The target is a DUF3551 domain-containing protein from Azonexaceae.

Target sequence: MTATILLAAASCLMITNPDQRAYCKALESGRQTDCTAIADYALRTRCKAELGGEPANCYTISDTEQRALCLAKAK

Starting antibody Fv, with heavy (HC) and light (LC) chains each numbered sequentially: VH: EVQLVESGGGLVQPGGSLRLSCAASGFTISDSTMSWVRQAPGKGLEWVSLIIVGGDITYYADSVKGRFTISRDNSKNTLYLQMNSLRAEDTAVYYCARSFTDSGGRFSIVWGQGTLVTVSS VL: DIQMTQSPSSLSASVGDRVTITCQASQDIDADLNWYQQKPGKAPKLLIYDASRLQTGVPSRFSGSGSGTDFTFTISSLQPEDIATYYCQQFNVKTQTFGQGTKVEIK

The two are predicted to dock like this:
């Protein structure tokens, strides 16, 4: 385990907002299923799309700006 | 209150055409991703088609590609399904559905009551 | 297409029983799965989205779990109004698919 991985994990643990912490951890792990810890649907869907999930699912986000960010982050 | 009302179902012969409508009230139809889902009598649910929020991108099940066209008319707040080259296996109740995110940040789906299409000689 | 297989196809249980329905995907769908309830002559109703999240207004006796290929839907204490057919649906890919349904009846 590299020092970079240890530092990144410690950074996520310092985040106090539960959704933002879960999002941080999911991006660090690279596991799409870790996005399920995010309560807000728009952020959870963006998390999934960023980690290789189906980009078309971003279109179920009603807020225009959150949807655009989901699509922009989609792989 | 958000409502979806399907119409336009009926009896049609194989090879015929039919246009289904889904009238939306309580929201602007272009603000949501809209879908058609069908259910043959006594059978399970089958996804048919989807049109994205705010745009013209459409997706279709393989079983209907090239024969069915999803569209909407924003001035009438109505979703459509144009069905051509109908086959007996297209016999089903057709539902329209709205997929959206509610004010609490949760996923939600609203369904219409369905309209029956019967394809028979 | 991703095939979704529900088990059992039907079941009978008594009021108050714990009911478990499973759904198996033909490939890894992460947690991209919804559960619907459909009563006779009615449109489907979303109960659970993203495998485990309860829809607004859905009673807490309903729950879902699982990821990957194996998913479970549970009614902790069956009520008379829960007589319905239940469907899983994957949305991991554009071509969404439903399970064949599980019919739940009261003994």
């Amino acid at each position: 385990m590299t020092a970079t991985i240890l530092l990144a994990a410690a950074s996520c643990l310092m985040i106090t907002n539960p959704d933002q912490r879960a999002y941080c951890k999911a991006l660090e792990s690279g596991r799409q299923t870790d996005c399920t810890a995010i309560a807000d649907y728009a952020l959870r869907t963006r998390c999934k799309a960023e980690l290789g999930g189906e980009p078309a699912n971003c279109y179920t986000i009603s807020d225009t700006e959150q949807r655009a960010l989901c699509l922009a982050k989609a792989k | 209150e958000v409502q979806l009302v399907e119409s336009g179902g009926g009896l049609v012969q194989p090879g015929g055409s039919l246009r289904l409508s889904c009238a939306a009230s309580g929201f602007t139809i272009s603000d949501s991703t809209m879908s058609w889902v069908r259910q043959a009598p006594g059978k399970g649910l089958e996804w048919v088609s989807l049109i994205i929020v705010g745009g013209d991108i459409t997706y279709y099940a393989d079983s209907v590609k090239g024969r069915f066209t999803i569209s909407r008319d924003n001035s009438k707040n109505t979703l459509y399904l144009q069905m051509n080259s109908l086959r007996a296996e297209d016999t089903a109740v057709y539902y329209c559905a709205r997929s959206f995110t509610d004010s609490g940040g949760r996923f939600s789906i609203v369904w219409g009551q369905g309209t029956l299409v019967t394809v028979s000689s | 297409d991703i095939q979704m297989t529900q088990s059992p196809s039907s079941l009978s249980a008594s009021v108050g029983d714990r009911v478990t329905i499973t759904c198996q995907a033909s490939q890894d769908i992460d947690a991209d799965l919804n559960w619907y309830q459909q009563k006779p002559g009615k449109a489907p109703k979303l109960l659970i989205y993203d495998a485990s999240r309860l829809q607004t207004g859905v009673p807490s006796r309903f729950s879902g779990s699982g990821s990957g290929t194996d998913f479970t839907f549970t009614i902790s204490s069956l009520q008379p109004e829960d007589i319905a057919t239940y469907y899983c649906q994957q949305f991991n890919v554009k071509t969404q698919t439903f399970g064949q349904g599980t019919k739940v009846e009261i003994k």

All structures and binding effects described here were predicted by computer, not measured in a laboratory.

## Step 1: LC 53 and 94

LC R53L+K94F ranked worse than the starting design, which remained the incumbent. In CDR-L2, R53 had hydrogen-bonded to the backbone of target T36 and I38 and lain against R44, whereas leucine only grazed R44. In CDR-L3, F94 reached target P55, A56 and Y59 but gave up lysine's salt bridge to E54. The new nonpolar contacts apparently did not repay the polar losses.

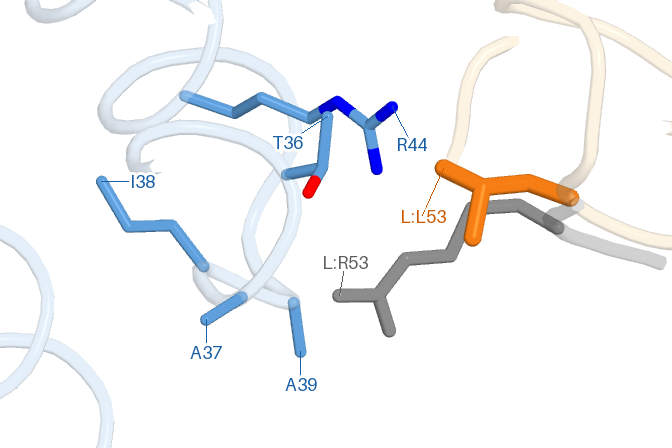
LC R53L near target T36, I38 and R44, with the old side chain gray, the new one orange and target residues blue. Here and below, any dashes link polar atoms that lie close in one sampled model; a bond that most other predictions lack is treated as absent in the text.

## Step 2: HC 101 and 105

With HC T101D+G105S, predicted affinity fell sharply, and the complex could not be modelled reliably. In the incumbent's CDR-H3, T101 touched target Y41 and hydrogen-bonded with T60 and S62, while G105 bonded to Y41 backbone to backbone. Such a close fit may tolerate neither a new charge nor a side chain in place of glycine.

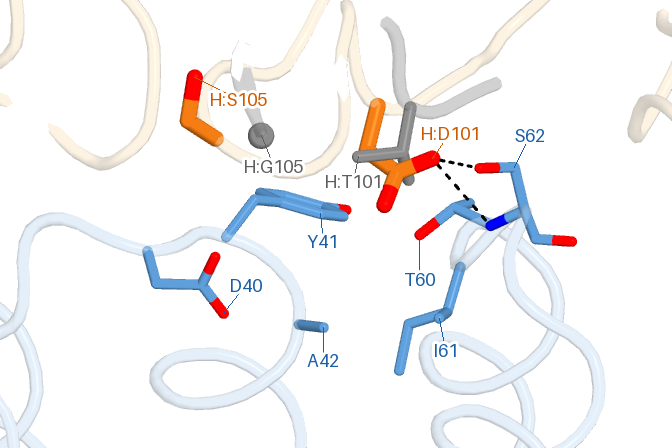
HC T101D+G105S with target Y41, T60 and S62.

## Step 3: HC 59, LC 49 and 50

HC Y59I plus LC Y49F+D50S ranked far worse and gave no trustworthy binding mode. HC Y59 had rested on target A56, and framework LC Y49 on target Y41. LC D50 had formed salt bridges with target R44 and K48, so removing its charge is the likeliest cause, although it was not tested alone.

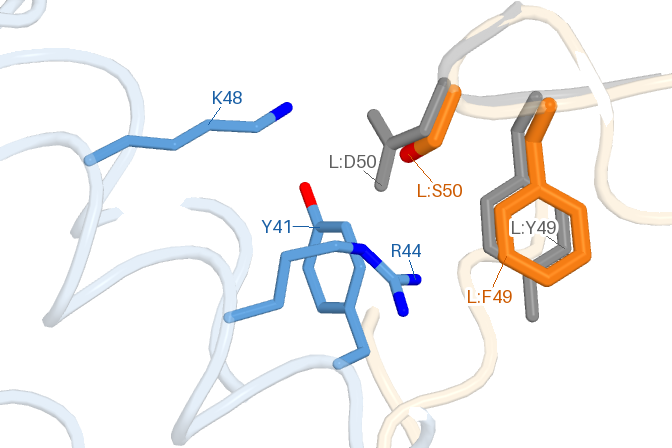
LC D50S+Y49F laid onto the earlier design's pose, beside target Y41, R44 and K48.

## Step 4: HC 52 and 99, LC 31

HC I52R+S99R plus LC A31T sent predicted affinity far down, leaving the binder's placement uncertain. HC I52 had offered a hydrophobic surface to target Y59. HC S99 had only skimmed target T60, as LC A31 had target T33, T36 and K48. Long, charged arginines may have been hard to fit into this space.

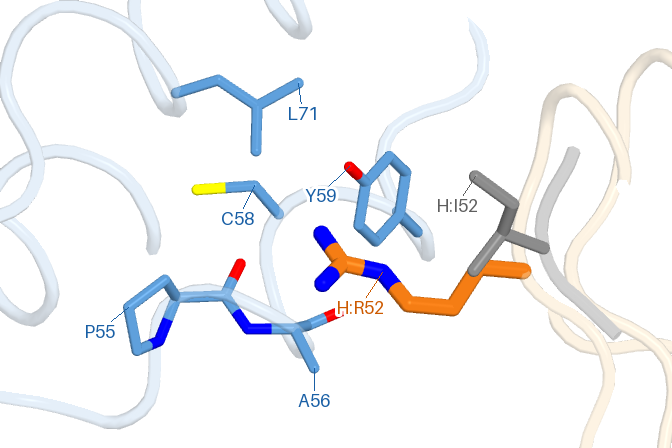
HC I52R laid onto the earlier design's pose, near target A56 and Y59.

## Step 5: HC 33 and 105

HC T33N+G105Y ranked far below the incumbent, with no dependable model of the complex. In CDR-H1, T33 had hydrogen-bonded to the backbone of target Y59. Asparagine might miss that bond, and tyrosine might crowd the approach of HC 105 to target Y41.

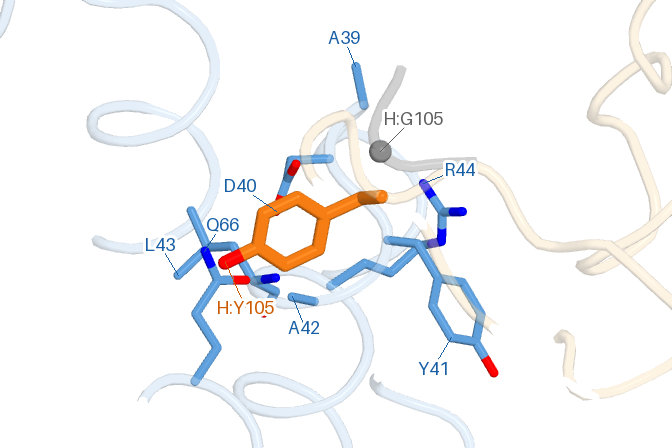
HC G105Y laid onto the earlier design's pose, near target D40, Y41 and R44.

## Step 6: HC 53, LC 30

Predicted affinity rose with HC V53P plus LC D30N, and this became the incumbent. Proline in CDR-H2 kept valine's contacts with target Y59 and R67, and the backbone of HC D31 gained a hydrogen bond to R67. In CDR-L1, N30 still lay against target Q32 and T33 but now also hydrogen-bonded to Q32. A stiffer loop, a better-matched amide or both could have helped.

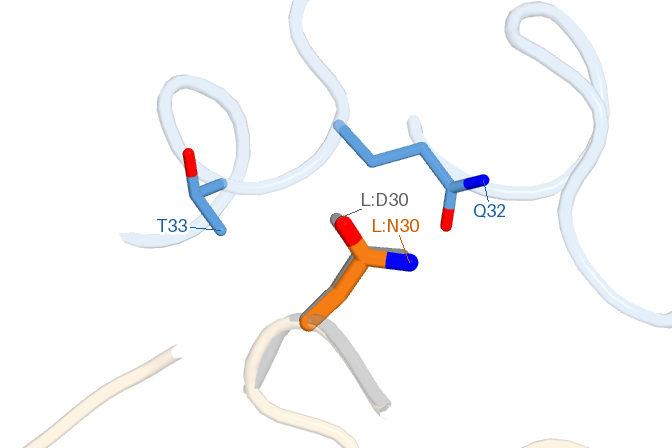
LC D30N beside target Q32 and T33.

## Step 7: HC 100, LC 49 and 94

HC F100D plus LC Y49F+K94R ranked worse. HC D100 sat against target S62, which phenylalanine had only brushed, and LC R94 kept the salt bridge to target E54 while adding a backbone hydrogen bond. LC F49, however, lost tyrosine's contact with target Y41. That loss, or the new charge at HC 100, may have outweighed the gains.

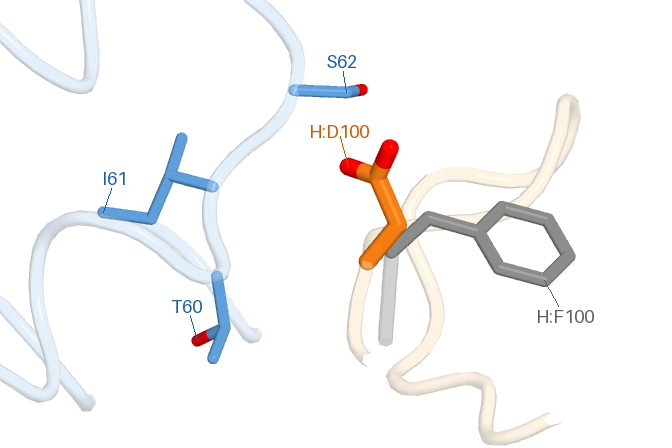
HC F100D near target T60, I61 and S62.

## Step 8: HC 53, LC 91

A steep fall in predicted affinity followed HC P53R plus LC F91Y. Arginine added hydrogen bonds to the backbone of target I61 and S62, but brought positive charge close to target R67. The bonds from HC D31 to R67 and from HC G105 to target Y41 disappeared. LC Y91 kept the backbone bond to target N57, so suspicion falls mainly on the arginine.

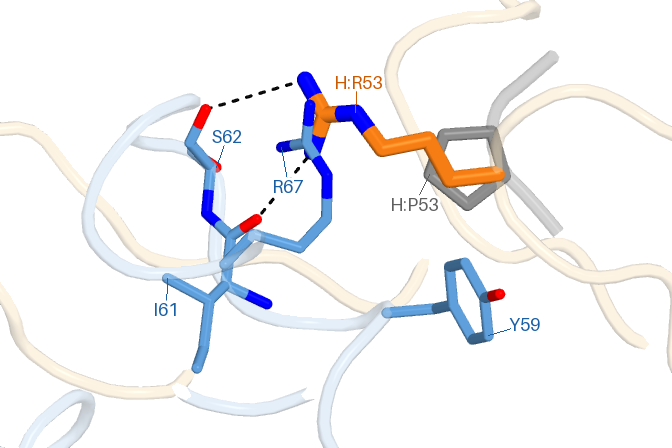
HC P53R among target Y59, I61, S62 and R67.

## Step 9: HC 53, LC 30

HC P53D plus LC N30L ranked much worse. Despite its complementary charge, HC D53 formed no salt bridge with target R67 and touched only target Y59. HC D31 lost its bond to R67 too. LC L30 stayed against target Q32 but could not hydrogen-bond to it, and lost contact with target T33.

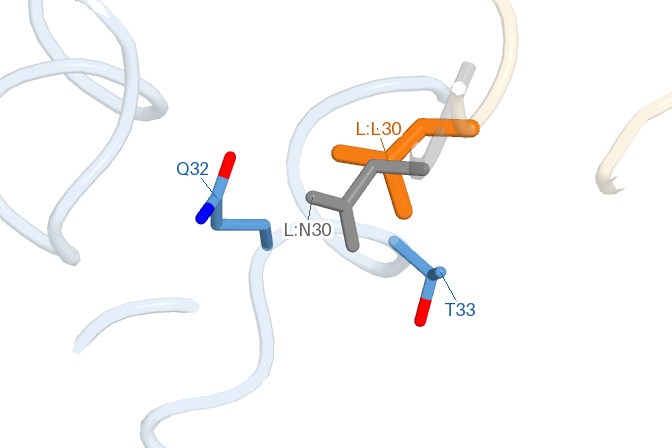
LC N30L beside target Q32 and T33.

## Step 10: HC 32, LC 53

HC S32D plus LC R53F ranked better and took over as the incumbent. Serine in CDR-H1 had made no lasting contact, whereas aspartate hydrogen-bonded to target S62. LC F53 gave up the bonds to target T36 and I38 but stayed against R44, without arginine's like charge. A flat ring can lie along an arginine, which the leucine of step 1 hardly did, though the credit cannot be divided between these substitutions.

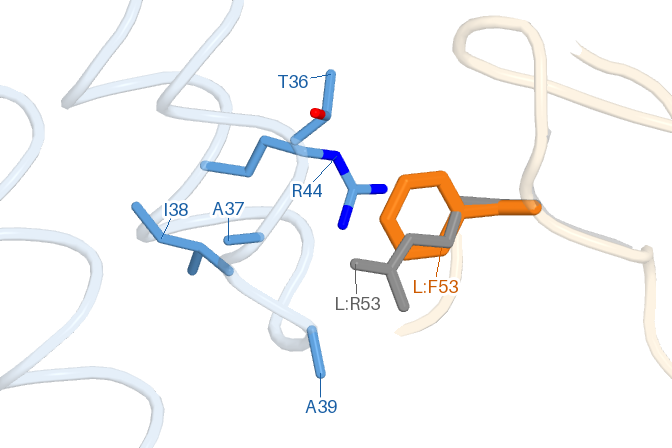
LC R53F near target T36, I38 and R44.

## Step 11: HC 54, LC 31

Predicted affinity fell with HC G54E plus LC A31D. Both positions had contributed little contact before. HC E54 now formed a salt bridge with target R67, and LC D31 formed one with target K48 and hydrogen-bonded to T36. These contacts do not explain the decline; the cost of stripping water from the charges or replacing a loop glycine might.

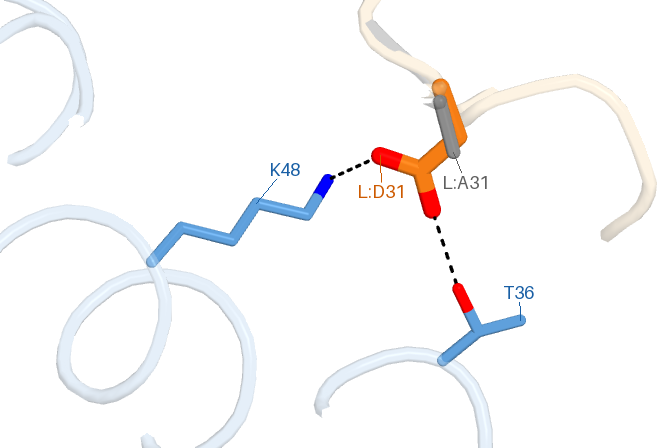
LC A31D beside target T36 and K48.

## Step 12: HC 55 and 99, LC 32

HC G55S+S99I plus LC D32N raised predicted affinity and was carried forward. HC I99 settled against target T60, which serine had scarcely reached, while HC 55 still made no lasting contact. LC N32 replaced a salt bridge to target K48 with a hydrogen bond.

Nearby, LC F91 traded its bond to target N57 for contact with T60, and LC N92 met target E54. HC T101 lost its bond to T60 but gained another to S62, and HC Y59 left target A56. Tighter packing around T60 is a plausible source of the gain.

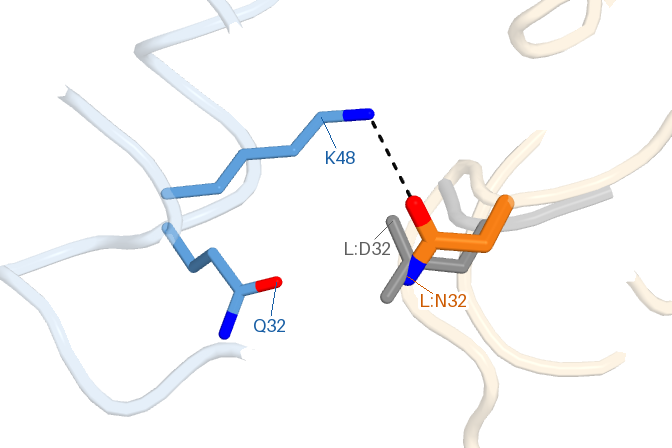
LC D32N near target Q32 and K48.

## Step 13: LC 32 and 53

LC N32L+F53R ranked below the incumbent. Leucine lost the hydrogen bond to target K48, though the backbone of LC N30 picked one up. The restored LC R53 regained its bonds to target T36 and I38, along with its like charge beside R44. This fits a preference for a polar LC 32 and an aromatic LC 53, without proving either.

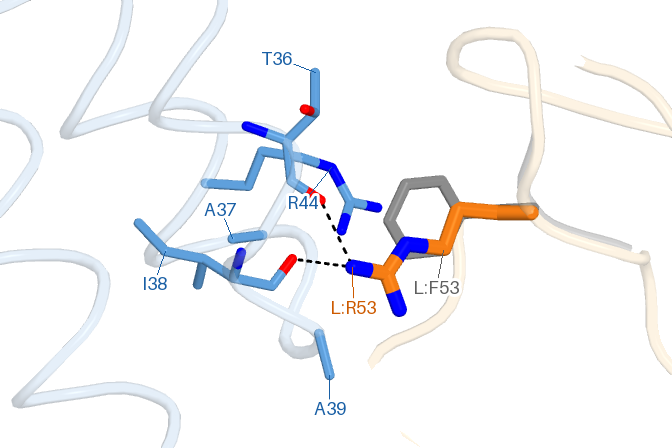
LC F53R near target T36, I38 and R44.

## Step 14: HC 105, LC 49 and 91

HC G105L plus LC Y49P+F91L lowered predicted affinity. HC L105 lost glycine's backbone bond to target Y41, LC P49 no longer reached Y41, and LC L91 left target T60 and only grazed N57. Each substitution removed a contact, so any could have contributed.

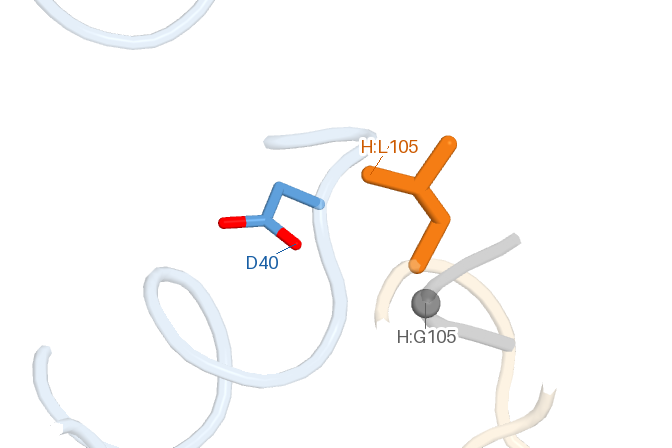
HC G105L near target D40.

## Step 15: HC 31 and 53, LC 92

HC D31E+P53F plus LC N92F ranked far worse. HC E31 lost the backbone bond to target R67, and HC F53 touched R67 but no longer target Y59. LC F92 stayed against target E54, as asparagine had. HC G105 also lost its bond to target Y41, suggesting that the larger residues shifted the heavy-chain loops.

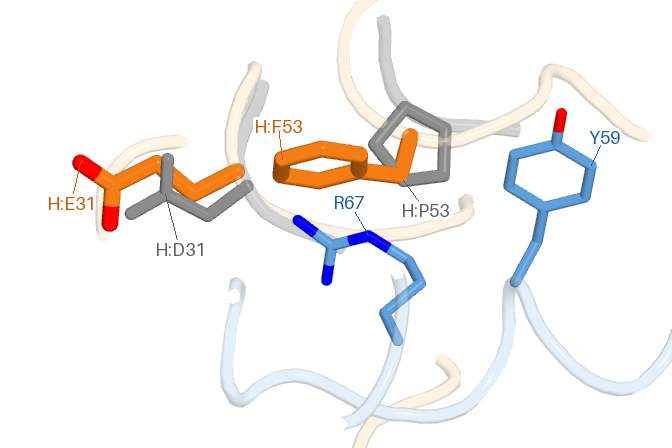
HC P53F+D31E with target Y59 and R67.

## What the predictions favor

The best design came from step 12 and carried HC S32D+V53P+G55S+S99I plus LC D30N+D32N+R53F. It ranked far better than the start, with a confidently modelled interface.

Final sequence: VH: EVQLVESGGGLVQPGGSLRLSCAASGFTISDDTMSWVRQAPGKGLEWVSLIIPGSDITYYADSVKGRFTISRDNSKNTLYLQMNSLRAEDTAVYYCARIFTDSGGRFSIVWGQGTLVTVSS VL: DIQMTQSPSSLSASVGDRVTITCQASQDINANLNWYQQKPGKAPKLLIYDASFLQTGVPSRFSGSGSGTDFTFTISSLQPEDIATYYCQQFNVKTQTFGQGTKVEIK

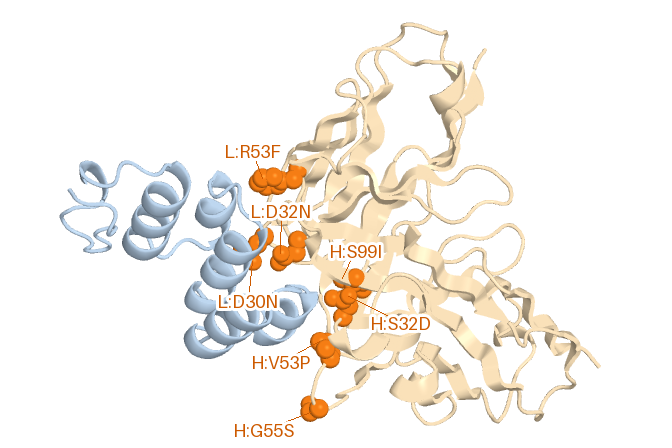
The final complex, with the target pale blue, the binder pale orange and side chains that differ from the start as orange spheres.

Substitutions were always tested in groups, so preferences at single positions are inferences. On the heavy chain, the predictions favor compact nonpolar residues, I52 and P53, against target Y59 and R67, and I99 and F107 against target T60. HC D32, T33 and T101 supply short polar side chains for hydrogen bonds along target Y59 to S62. Glycine at HC 105 lets the backbone meet target Y41.

On the light chain, they favor aromatics at 49, 53 and 91, facing target Y41, R44 and T60 respectively, with tyrosine at 49. Amides at LC 30 and 32 suit target Q32 and K48. Charge is best kept at LC D50, opposite target R44 and K48, and at LC K94, opposite target E54.

The predictions argue against bulky or charged residues at HC 53, any side chain at HC 105, and leucine in place of the light-chain amides. They also caution against adding acids simply because a target lysine or arginine is within reach.